A nanobody against a mannitol phosphotransferase component

The starting design is a 126-residue nanobody (VHH) that lies against its target with both its CDR loops and its framework. The target is the mannitol-specific phosphotransferase system IIBC component of Actinomadura luteofluorescens, possibly just one domain of it. Every structure and binding outcome here comes from computer prediction, and none is measured.

Target sequence: MNGKDIRKLVIACDAGMGSSVMLAGQLRKALRKQDVAVEHTPVDAIPADADVVVCHTGLAARARRGAGGTPVIPFEVYLGDPAVDRLVKAIKDGGEVDA

Starting nanobody: QVQLQESGGGLVMTGGSLRLSCAVSGRIDDNYIMAWFRQAPGKEREFVSGMELRDGITYSADSVKDRFTISRDKTKNTVYLQMNSLKPEDTAVYYCAAFQEADEDSTDGLFAKRYWGQGTQVTVSS

Predicted starting complex, target first:
């Protein structure tokens, strides 16, 4: 999937995680000029219309089971993780997004 | 250039309190996030708490949310982490970090620049 085709980015999380709210806010700010909706949802409730899913590595297996064929991008650190930076760059530049 | 120097670490008993300081050398503007991270032995570095300098909005990891508070003294160019009700699980090296937000027109990721301090050890004994 090319990053320019992403319209819905979903952060999959455990319920009540404040760090996912922070990450969503940072992503919305960085992608403000892109036509991309950023949502955070429980890992067991990933919407079928998500174009990409982002989650902590501890949730990646659960997210992949719930995401169907949608790419799942795991990260280890809620702020500053290179995986998130690469995703943002791909969305802005039209690079490939791999799970 | 931005340089960060942590201080205030040490040994403290369970239930105790400690305040870490991060002295900032150089200019940081409203488009920065100041943050604390920690790394326990054998574990990955993890986010602890952060502050958006533009509006003072703060975030904390769930494990420390009710116990740790990030704050800033702009006149001293210093960021603090107040740690209360300390537990042995809080034992780690604590790092101060500064993240410059990327311009929305930039092709950078979330951040254009990242700066890290050297770290300060916090040890919480039973």
């Amino acid at each position: 999937m090319n990053g320019k085709d992403i319209r819905k980015l979903v952060i999959a999380c455990d319920a009540g995680m404040g760090s996912s709210v922070m990450l969503a806010g940072q992503l919305r700010k960085a992608l403000r000029k892109q036509d991309v909706a950023v949502e955070h949802t429980p890992v067991d409730a990933i919407p079928a219309d998500a174009d990409v899913v982002v989650c902590h590595t501890g949730l990646a297996a659960r997210a992949r089971r719930g995401a169907g064929g949608t790419p799942v991008i795991p990260f280890e650190v809620y702020l500053g993780d290179p995986a998130v930076d690469r995703l943002v760059k791909a969305i802005k530049d039209g690079g490939e997004v791999d799970a | 250039q931005v340089q960060l120097q942590e201080s205030g670490g040490g040994l403290v008993m369970t239930g105790g309190s400690l305040r870490l300081s991060c002295a900032v050398s150089g200019r940081i503007d409203d488009n920065y996030i100041m943050a604390w991270f920690r790394q326990a032995p054998g574990k990955e570095r993890e986010f602890v708490s952060g502050m958006e300098l533009r509006d003072g909005i703060t975030y904390s990891a769930d494990s420390v949310k009710d116990r740790f508070t990030i704050s800033r003294d702009k006149t001293k160019n210093t960021v603090y982490l107040q740690m209360n009700s300390l537990k042995p699980e809080d034992t780690a090296v604590y790092y101060c970090a500064a993240f410059q937000e990327a311009d929305e027109d930039s092709t950078d990721g979330l951040f254009a620049k990242r700066y890290w301090g050297q770290g300060t050890q916090v040890t919480v004994s039973s």

Residues are numbered sequentially along each chain, not by an antibody scheme. The binder's Phe47 and Tyr59 rest on Met22 in a target helix, while its Phe37, Phe99 and Phe111 cover the target loop around Leu79. Binder Leu110 lies between target helices, against Gln26, Leu27, Val84 and Val88. Salt bridges join binder Glu52 and Glu101 to target Lys29, binder Glu104 and Asp105 to target Lys33, and binder Arg114 to target Asp85.

Each trial changes the binder and is compared with the incumbent, the best design so far. Below, target residues are labelled as such, and all others are the binder's.

Trial 1. What does p.Tyr59Trp + p.Glu101Ser + p.Gly109Leu + p.Arg114Lys do to the starting design? Result: Predicted binding is greatly reduced, and no reliable pose emerges. Ser101 cannot keep the salt bridge to target Lys29, while Trp59 and Leu109 add bulk near target Met22 and Asp85, respectively. Lost charge or crowding could be responsible, but the changes cannot be separated.

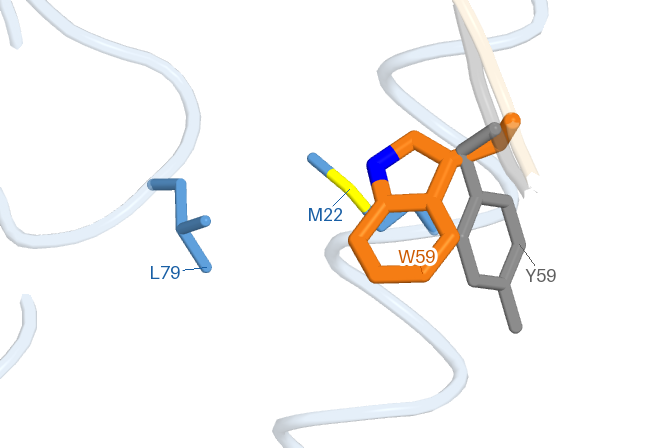
Binder p.Tyr59Trp laid onto the incumbent's pose near target Met22 and Leu79, with the old side chain gray, the new one orange and target residues blue. These views use one predicted model apiece and draw its polar contacts as dashes; some don't hold up in repeat predictions, and the text doesn't count them.

Trial 2. How does p.Ser106Tyr + p.Arg114Lys, both in CDR3, compare? Result: Predicted binding is improved, and this becomes the incumbent. Tyr106 keeps the hydrogen bond to target Lys92, which uses the binder's backbone. Lys114 retains the salt bridge to target Asp85 and also reaches target Gly80, hydrogen bonding to its backbone. That extra anchor may help, though Asp108 also gains a salt bridge to target Lys89 and neither change is tested alone.

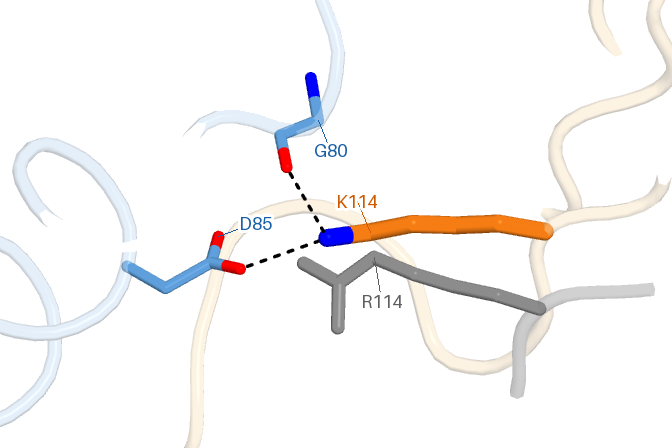
Binder p.Arg114Lys beside target Gly80 and Asp85.

Trial 3. What follows from p.Glu52Tyr + p.Glu104Tyr + p.Asp108Arg + p.Gly109Arg? Result: The calculation strongly disfavors it and finds no dependable placement. The three acids had paired with target Lys29, Arg32, Lys33 and Lys89. Removing them and adding two arginines plausibly turns attraction into repulsion along this basic surface.

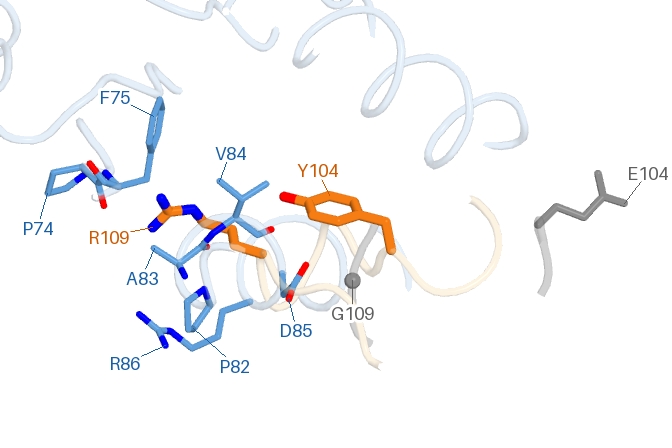
Binder p.Glu104Tyr and p.Gly109Arg laid onto the incumbent's pose, with target Phe75, Val84, Asp85 and Arg86 among the residues drawn.

Trial 4. What about p.Ala35Leu, in CDR1? Result: The variant is predicted to bind far more tightly and takes over as incumbent. Ala35 had no consistent contact, whereas Leu35 touches both target Met22 and Leu79. The longer nonpolar side chain probably fills a gap between them, linking the target's helix and loop in one hydrophobic patch.

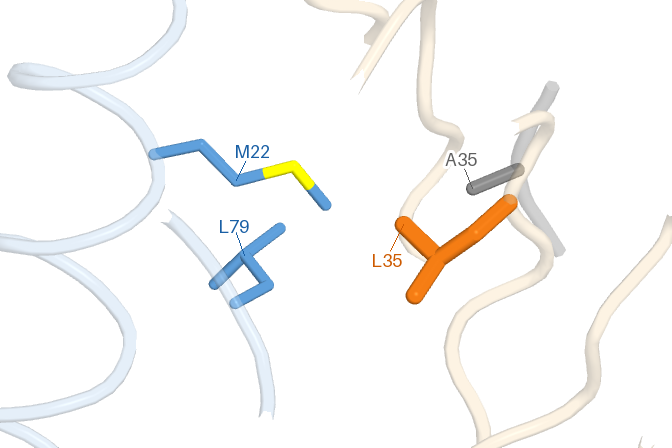
Binder p.Ala35Leu with target Met22 and Leu79.

Trial 5. How does the incumbent respond to p.Glu52Asn + p.Leu110Ala? Result: Predicted binding is much weaker, with no trustworthy pose. Glu52 had bonded to target Gln26 and Lys29, and Leu110 had nestled against target Gln26 and Leu27. Asparagine gives up the charge and alanine most of the nonpolar surface, so either loss could matter.

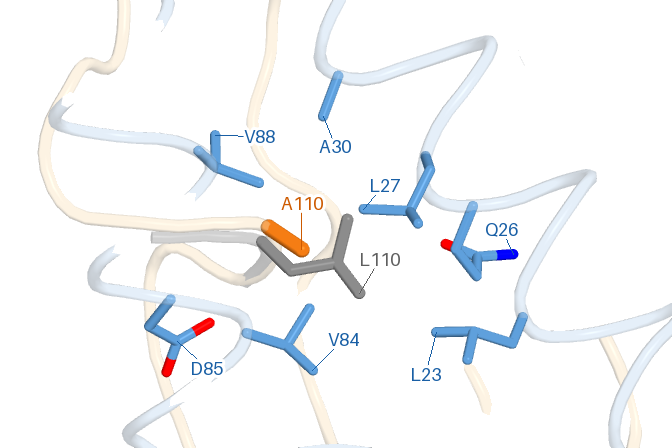
Binder p.Leu110Ala among target Gln26, Leu27, Val84 and Val88.

Trial 6. And p.Leu110Val on its own? Result: Predicted binding is essentially unchanged, so the incumbent stays. Valine no longer reaches target Leu27, but it still leans on target Gln26 and keeps the backbone hydrogen bond to target Asp85. Leucine's full length appears dispensable here.

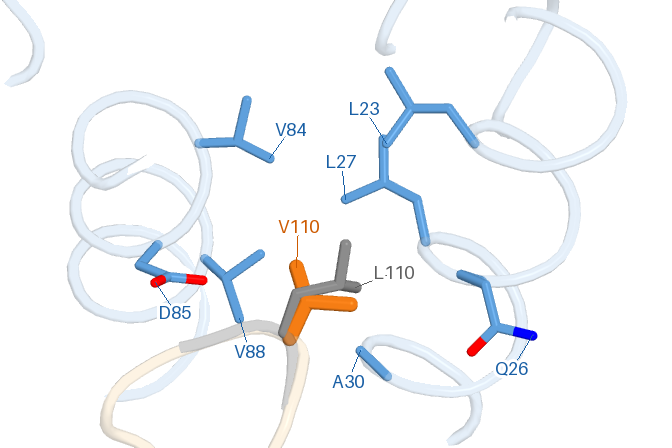
Binder p.Leu110Val among target Gln26, Leu27, Val84 and Asp85.

Trial 7. What happens with p.Phe111Asn, in CDR3? Result: Predicted binding is reduced. The phenyl ring had spanned target Gln26, Leu79 and Gly80. Asn111 offers a hydrogen bond to target Gln26 but leaves the loop, and Phe47 also loses target Leu79. A polar bond seems a poor exchange for that broad nonpolar contact.

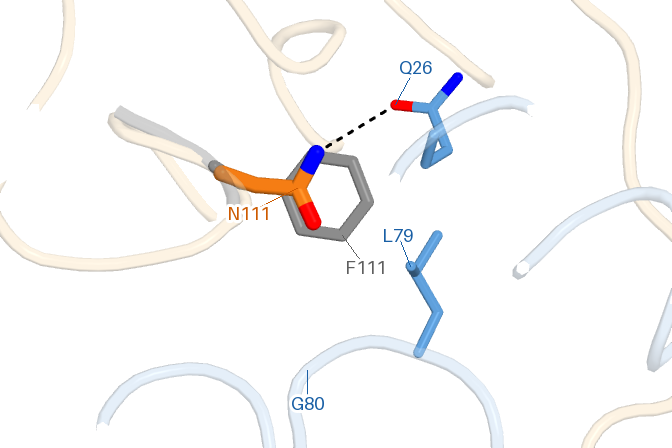
Binder p.Phe111Asn with target Gln26, Leu79 and Gly80.

Trial 8. Where does p.Ile33Lys + p.Phe111Tyr lead? Result: This pair is predicted to bind far more weakly. Lys33 in the binder's CDR1 gives up isoleucine's contact with target Met22 and brings a positive charge close to target Lys29. Tyr111 hydrogen bonds to target Gln26 but leaves target Leu79 and Gly80. Both repulsion and lost packing are plausible causes.

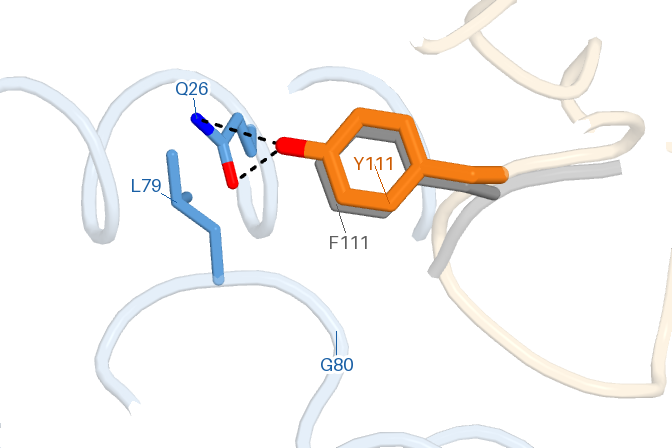
Binder p.Phe111Tyr with target Gln26, Leu79 and Gly80.

Trial 9. How does p.Leu35Phe + p.Asp108Ala fare? Result: It is heavily disfavored by the calculation. Phe35 touches target Met22 and Leu79 just as leucine does, yet Phe37 loses target Val77, perhaps because the larger ring pushes the surfaces apart. Ala108 meanwhile forfeits the salt bridge to target Lys89, so ring size cannot take all the blame.

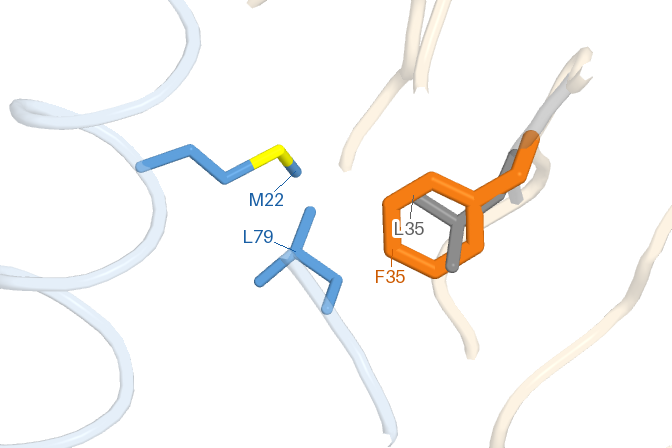
Binder p.Leu35Phe with target Met22 and Leu79.

Trial 10. What comes of replacing two glycines, p.Gly50Ser + p.Gly109Tyr? Result: Predicted binding is sharply reduced, and the complex has no convincing pose. Gly50 had only grazed target Met22, and Gly109 target Asp85 and Val88. Such light contact may mean that there is little room for a side chain, or that the binder needs glycine's flexibility.

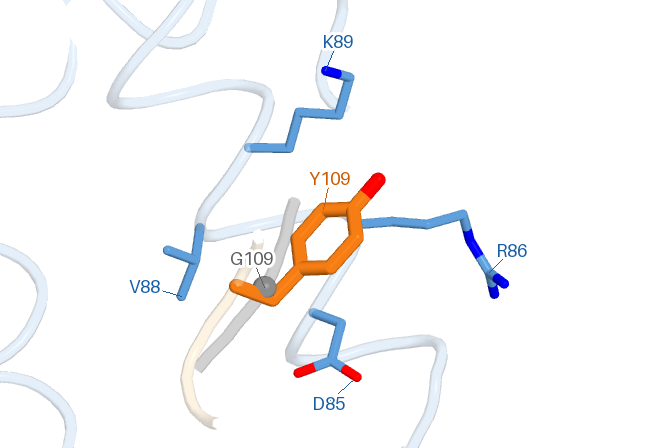
Binder p.Gly109Tyr near target Asp85, Val88 and Lys89.

Trial 11. What is the effect of p.Asp105Asn + p.Tyr106Thr + p.Asp108Asn + p.Leu110Val, all in CDR3? Result: Predicted binding is stronger, and all four changes pass into a new incumbent. Position 105 has no lasting contact before or after, and Thr106 and Val110 preserve the backbone bonds to target Lys92 and Asp85. Asn108 holds target Lys89 by a hydrogen bond instead of a salt bridge, removing a negative charge near target Asp93. That relief may contribute, as may new contacts from Tyr59 to target Gly18 and Ala102 to target Ala30, but no single change can be credited.

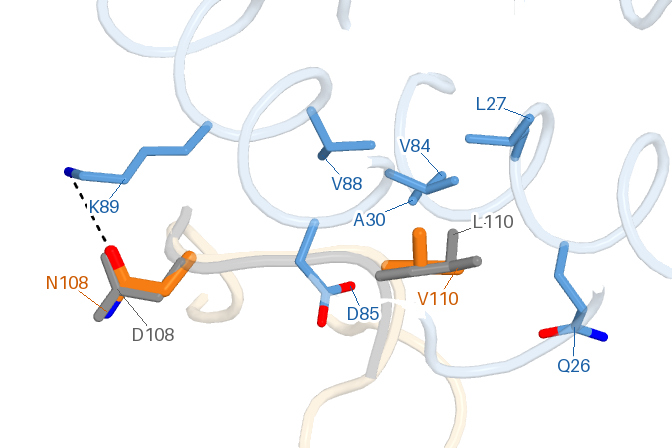
Binder p.Leu110Val and p.Asp108Asn with target Gln26, Leu27, Asp85 and Lys89.

Trial 12. What does p.Phe99Ile + p.Thr106Ser bring? Result: Predicted binding is far weaker. Ile99 keeps target Leu79 but not Gly80, and Phe37 slips off target Val77. Ser106 still makes the backbone bond to target Lys92, so the loss of the flat ring is the likelier cause, though it is not isolated.

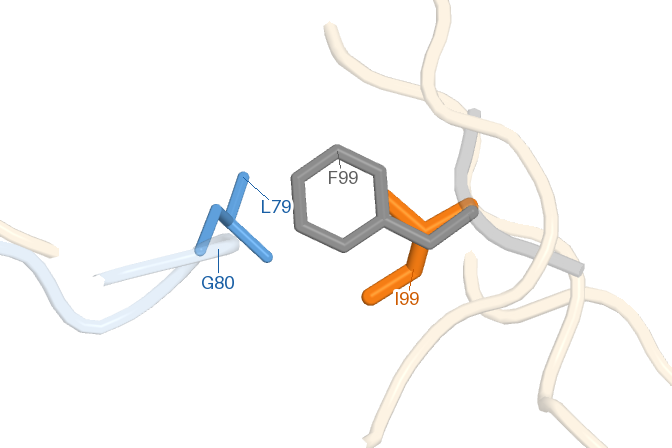
Binder p.Phe99Ile with target Leu79 and Gly80.

Trial 13. How does the calculation judge p.Tyr59Phe + p.Ala102Ser? Result: The pair is strongly disfavored. Without its hydroxyl, the CDR2 ring at 59 trades target Gly18 and Val21 for Leu79, while Leu35 and Phe47 lose target Met22. Ser102 touches target Ala30 as alanine does. The hydroxyl may help position the ring, although serine could share responsibility.

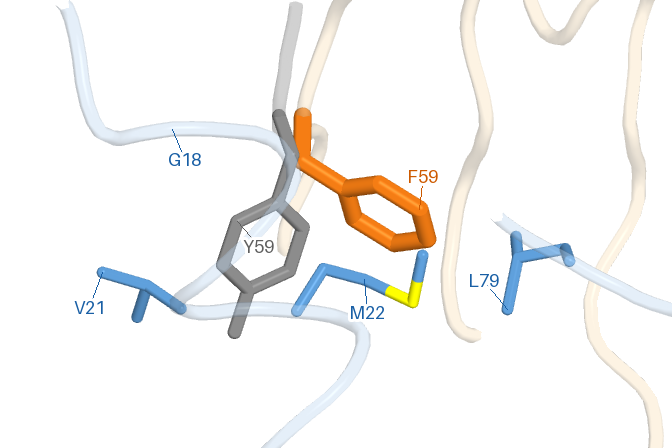
Binder p.Tyr59Phe with target Gly18, Val21, Met22 and Leu79.

Trial 14. What if the only change is p.Asn108Pro? Result: Predicted binding is drastically reduced, leaving no credible pose. Proline cannot reproduce asparagine's side-chain hydrogen bond to target Lys89. It also restricts the backbone, which may distort the stretch of CDR3 that holds target Asp85 and Lys92.

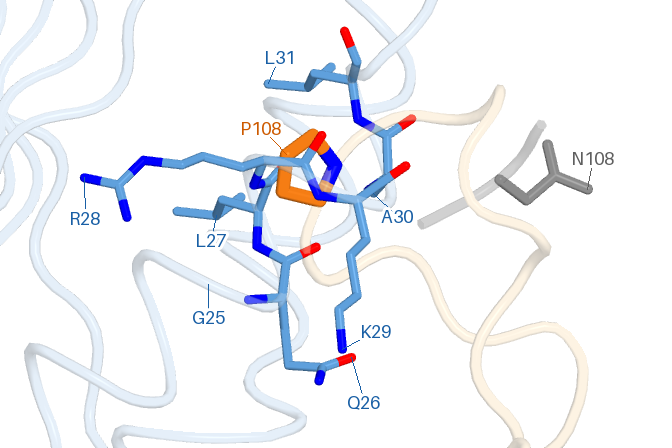
Binder p.Asn108Pro laid onto the incumbent's pose, with target Gly25 through Leu31.

Trial 15. What about p.Leu35Arg + p.Tyr59Phe? Result: The variant is predicted to bind much more weakly, and its placement is uncertain. Arginine puts a charge where leucine lay between target Met22 and Leu79, which is probably costly. Phe59 again removes the hydroxyl from the ring beside target Gly18 and Val21 and may add to the loss.

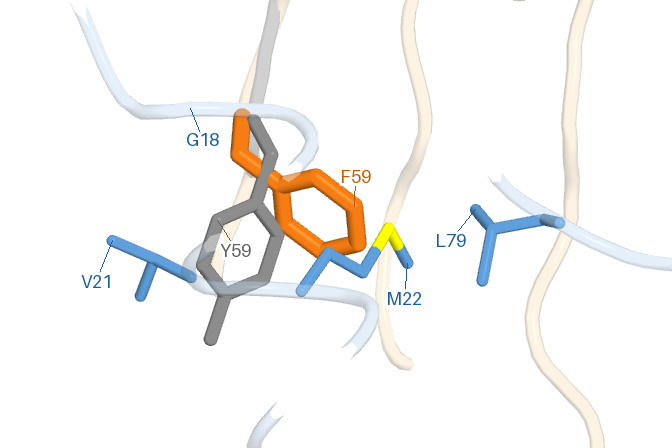
Binder p.Tyr59Phe laid onto the incumbent's pose near target Gly18, Val21, Met22 and Leu79.

Trial 16. How does p.Phe99Tyr + p.Phe111Leu turn out? Result: Predicted binding is greatly reduced. Both new residues still touch target Leu79, but Tyr99 loses target Gly80 and Leu111 loses target Gln26. Framework Phe37 and Phe47 come away from the target loop too, suggesting that this patch depends on shape as well as hydrophobicity.

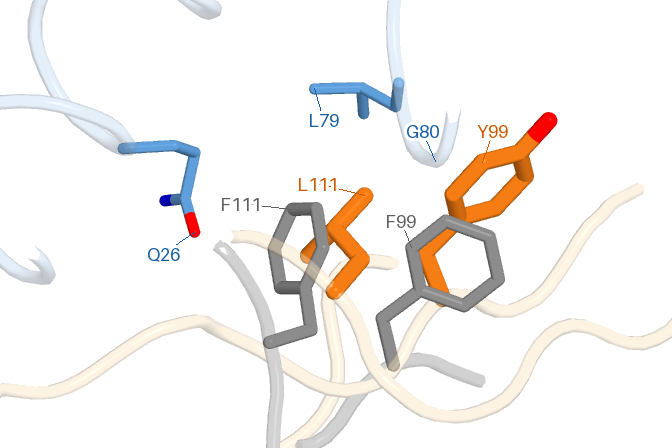
Binder p.Phe111Leu and p.Phe99Tyr with target Gln26, Leu79 and Gly80.

Trial 17. What does p.Tyr59Ile do alone? Result: Predicted binding is weaker. Isoleucine keeps target Gly18 and Met22 but misses Val21, and Ile33, Leu35 and Phe47 all lose target Met22. Tyrosine appears to help seat this helix against the rest of the binder.

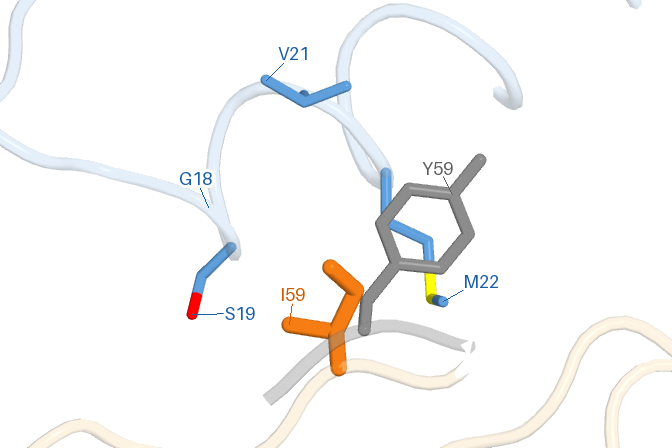
Binder p.Tyr59Ile with target Gly18, Ser19, Val21 and Met22.

Trial 18. What follows from p.Glu101Thr + p.Thr107Asn + p.Phe111Tyr + p.Lys114Thr? Result: The calculation disfavors it by a wide margin. Thr101 scarcely reaches target Gln26 and Lys29, and Thr114 abandons target Gly80 and Asp85. Asn107 gains a hydrogen bond to target Asp93, and Tyr111 keeps the ring's contacts. Shortening the two charged anchors most likely outweighs that gain.

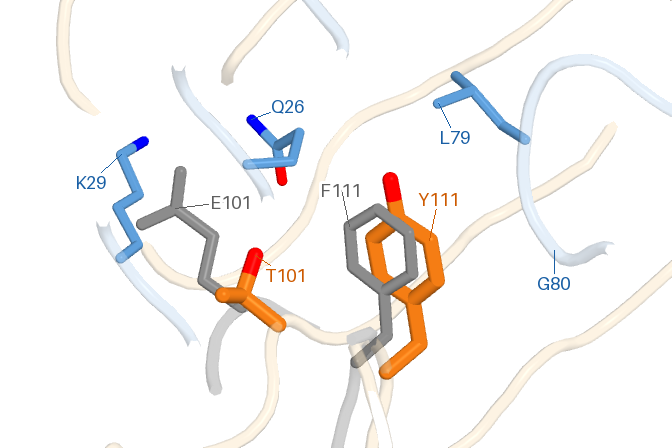
Binder p.Phe111Tyr and p.Glu101Thr with target Gln26, Lys29, Leu79 and Gly80.

Trial 19. How does p.Gly50Phe, in CDR2, compare? Result: Predicted binding is much weaker. Where glycine only brushes target Met22, phenylalanine presses on target Met22 and Leu79. However, Ile33 and Leu35 lose target Met22, and Ile33 also loses target Gln26. The ring seems to displace existing packing from a site that is already full.

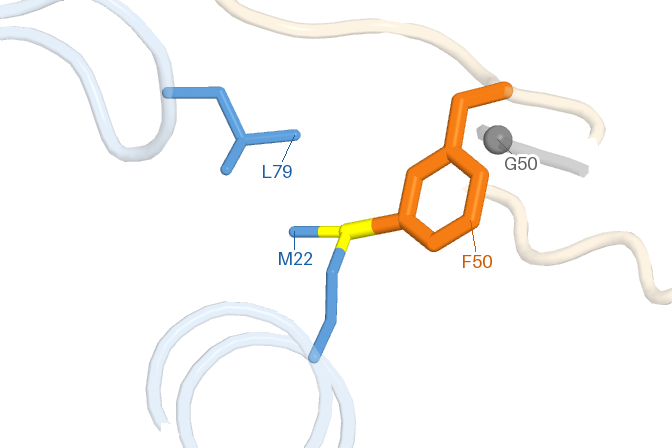
Binder p.Gly50Phe with target Met22 and Leu79.

The best design is the one from trial 11, predicted to bind far more tightly than the start, with a confidently modelled interface. Relative to the start, it carries p.Ala35Leu + p.Asp105Asn + p.Ser106Thr + p.Asp108Asn + p.Leu110Val + p.Arg114Lys.

Final nanobody: QVQLQESGGGLVMTGGSLRLSCAVSGRIDDNYIMLWFRQAPGKEREFVSGMELRDGITYSADSVKDRFTISRDKTKNTVYLQMNSLKPEDTAVYYCAAFQEADENTTNGVFAKKYWGQGTQVTVSS

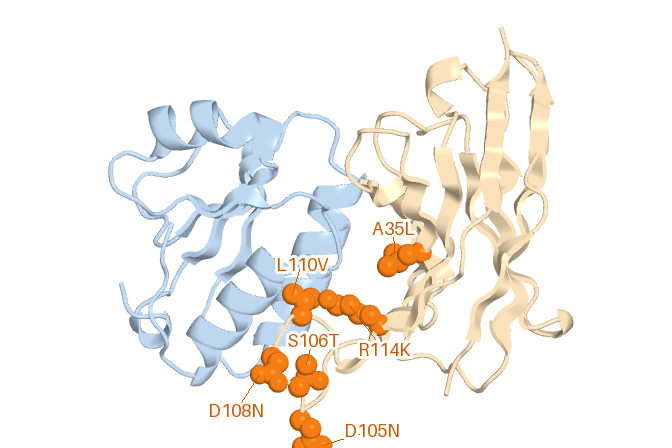
The whole final complex, with the target pale blue, the binder pale orange and side chains that differ from the start as orange spheres.

What, then, does this target want? The predictions favor a closely fitted hydrophobic core around target Met22 and Leu79. Leucine at binder position 35 has the clearest support, surrounded by Ile33, Tyr59 and phenylalanines at 37, 47, 99 and 111, with glycine leaving room at 50. Either leucine or valine serves at 110.

At the rim, the predictions favor designs with Glu101 facing target Gln26 and Lys29, Lys114 facing target Gly80 and Asp85, and a polar partner such as Asn108 for target Lys89, though this evidence comes mostly from combined changes. Position 106 holds target Lys92 through its backbone and accepts varied side chains.

The calculation disfavors bulk at 50, proline at 108, and replacing the rings with isoleucine at 59 or asparagine at 111. Combined trials also caution against side chains at 109, charges in the hydrophobic core, and positive residues near the target's lysines.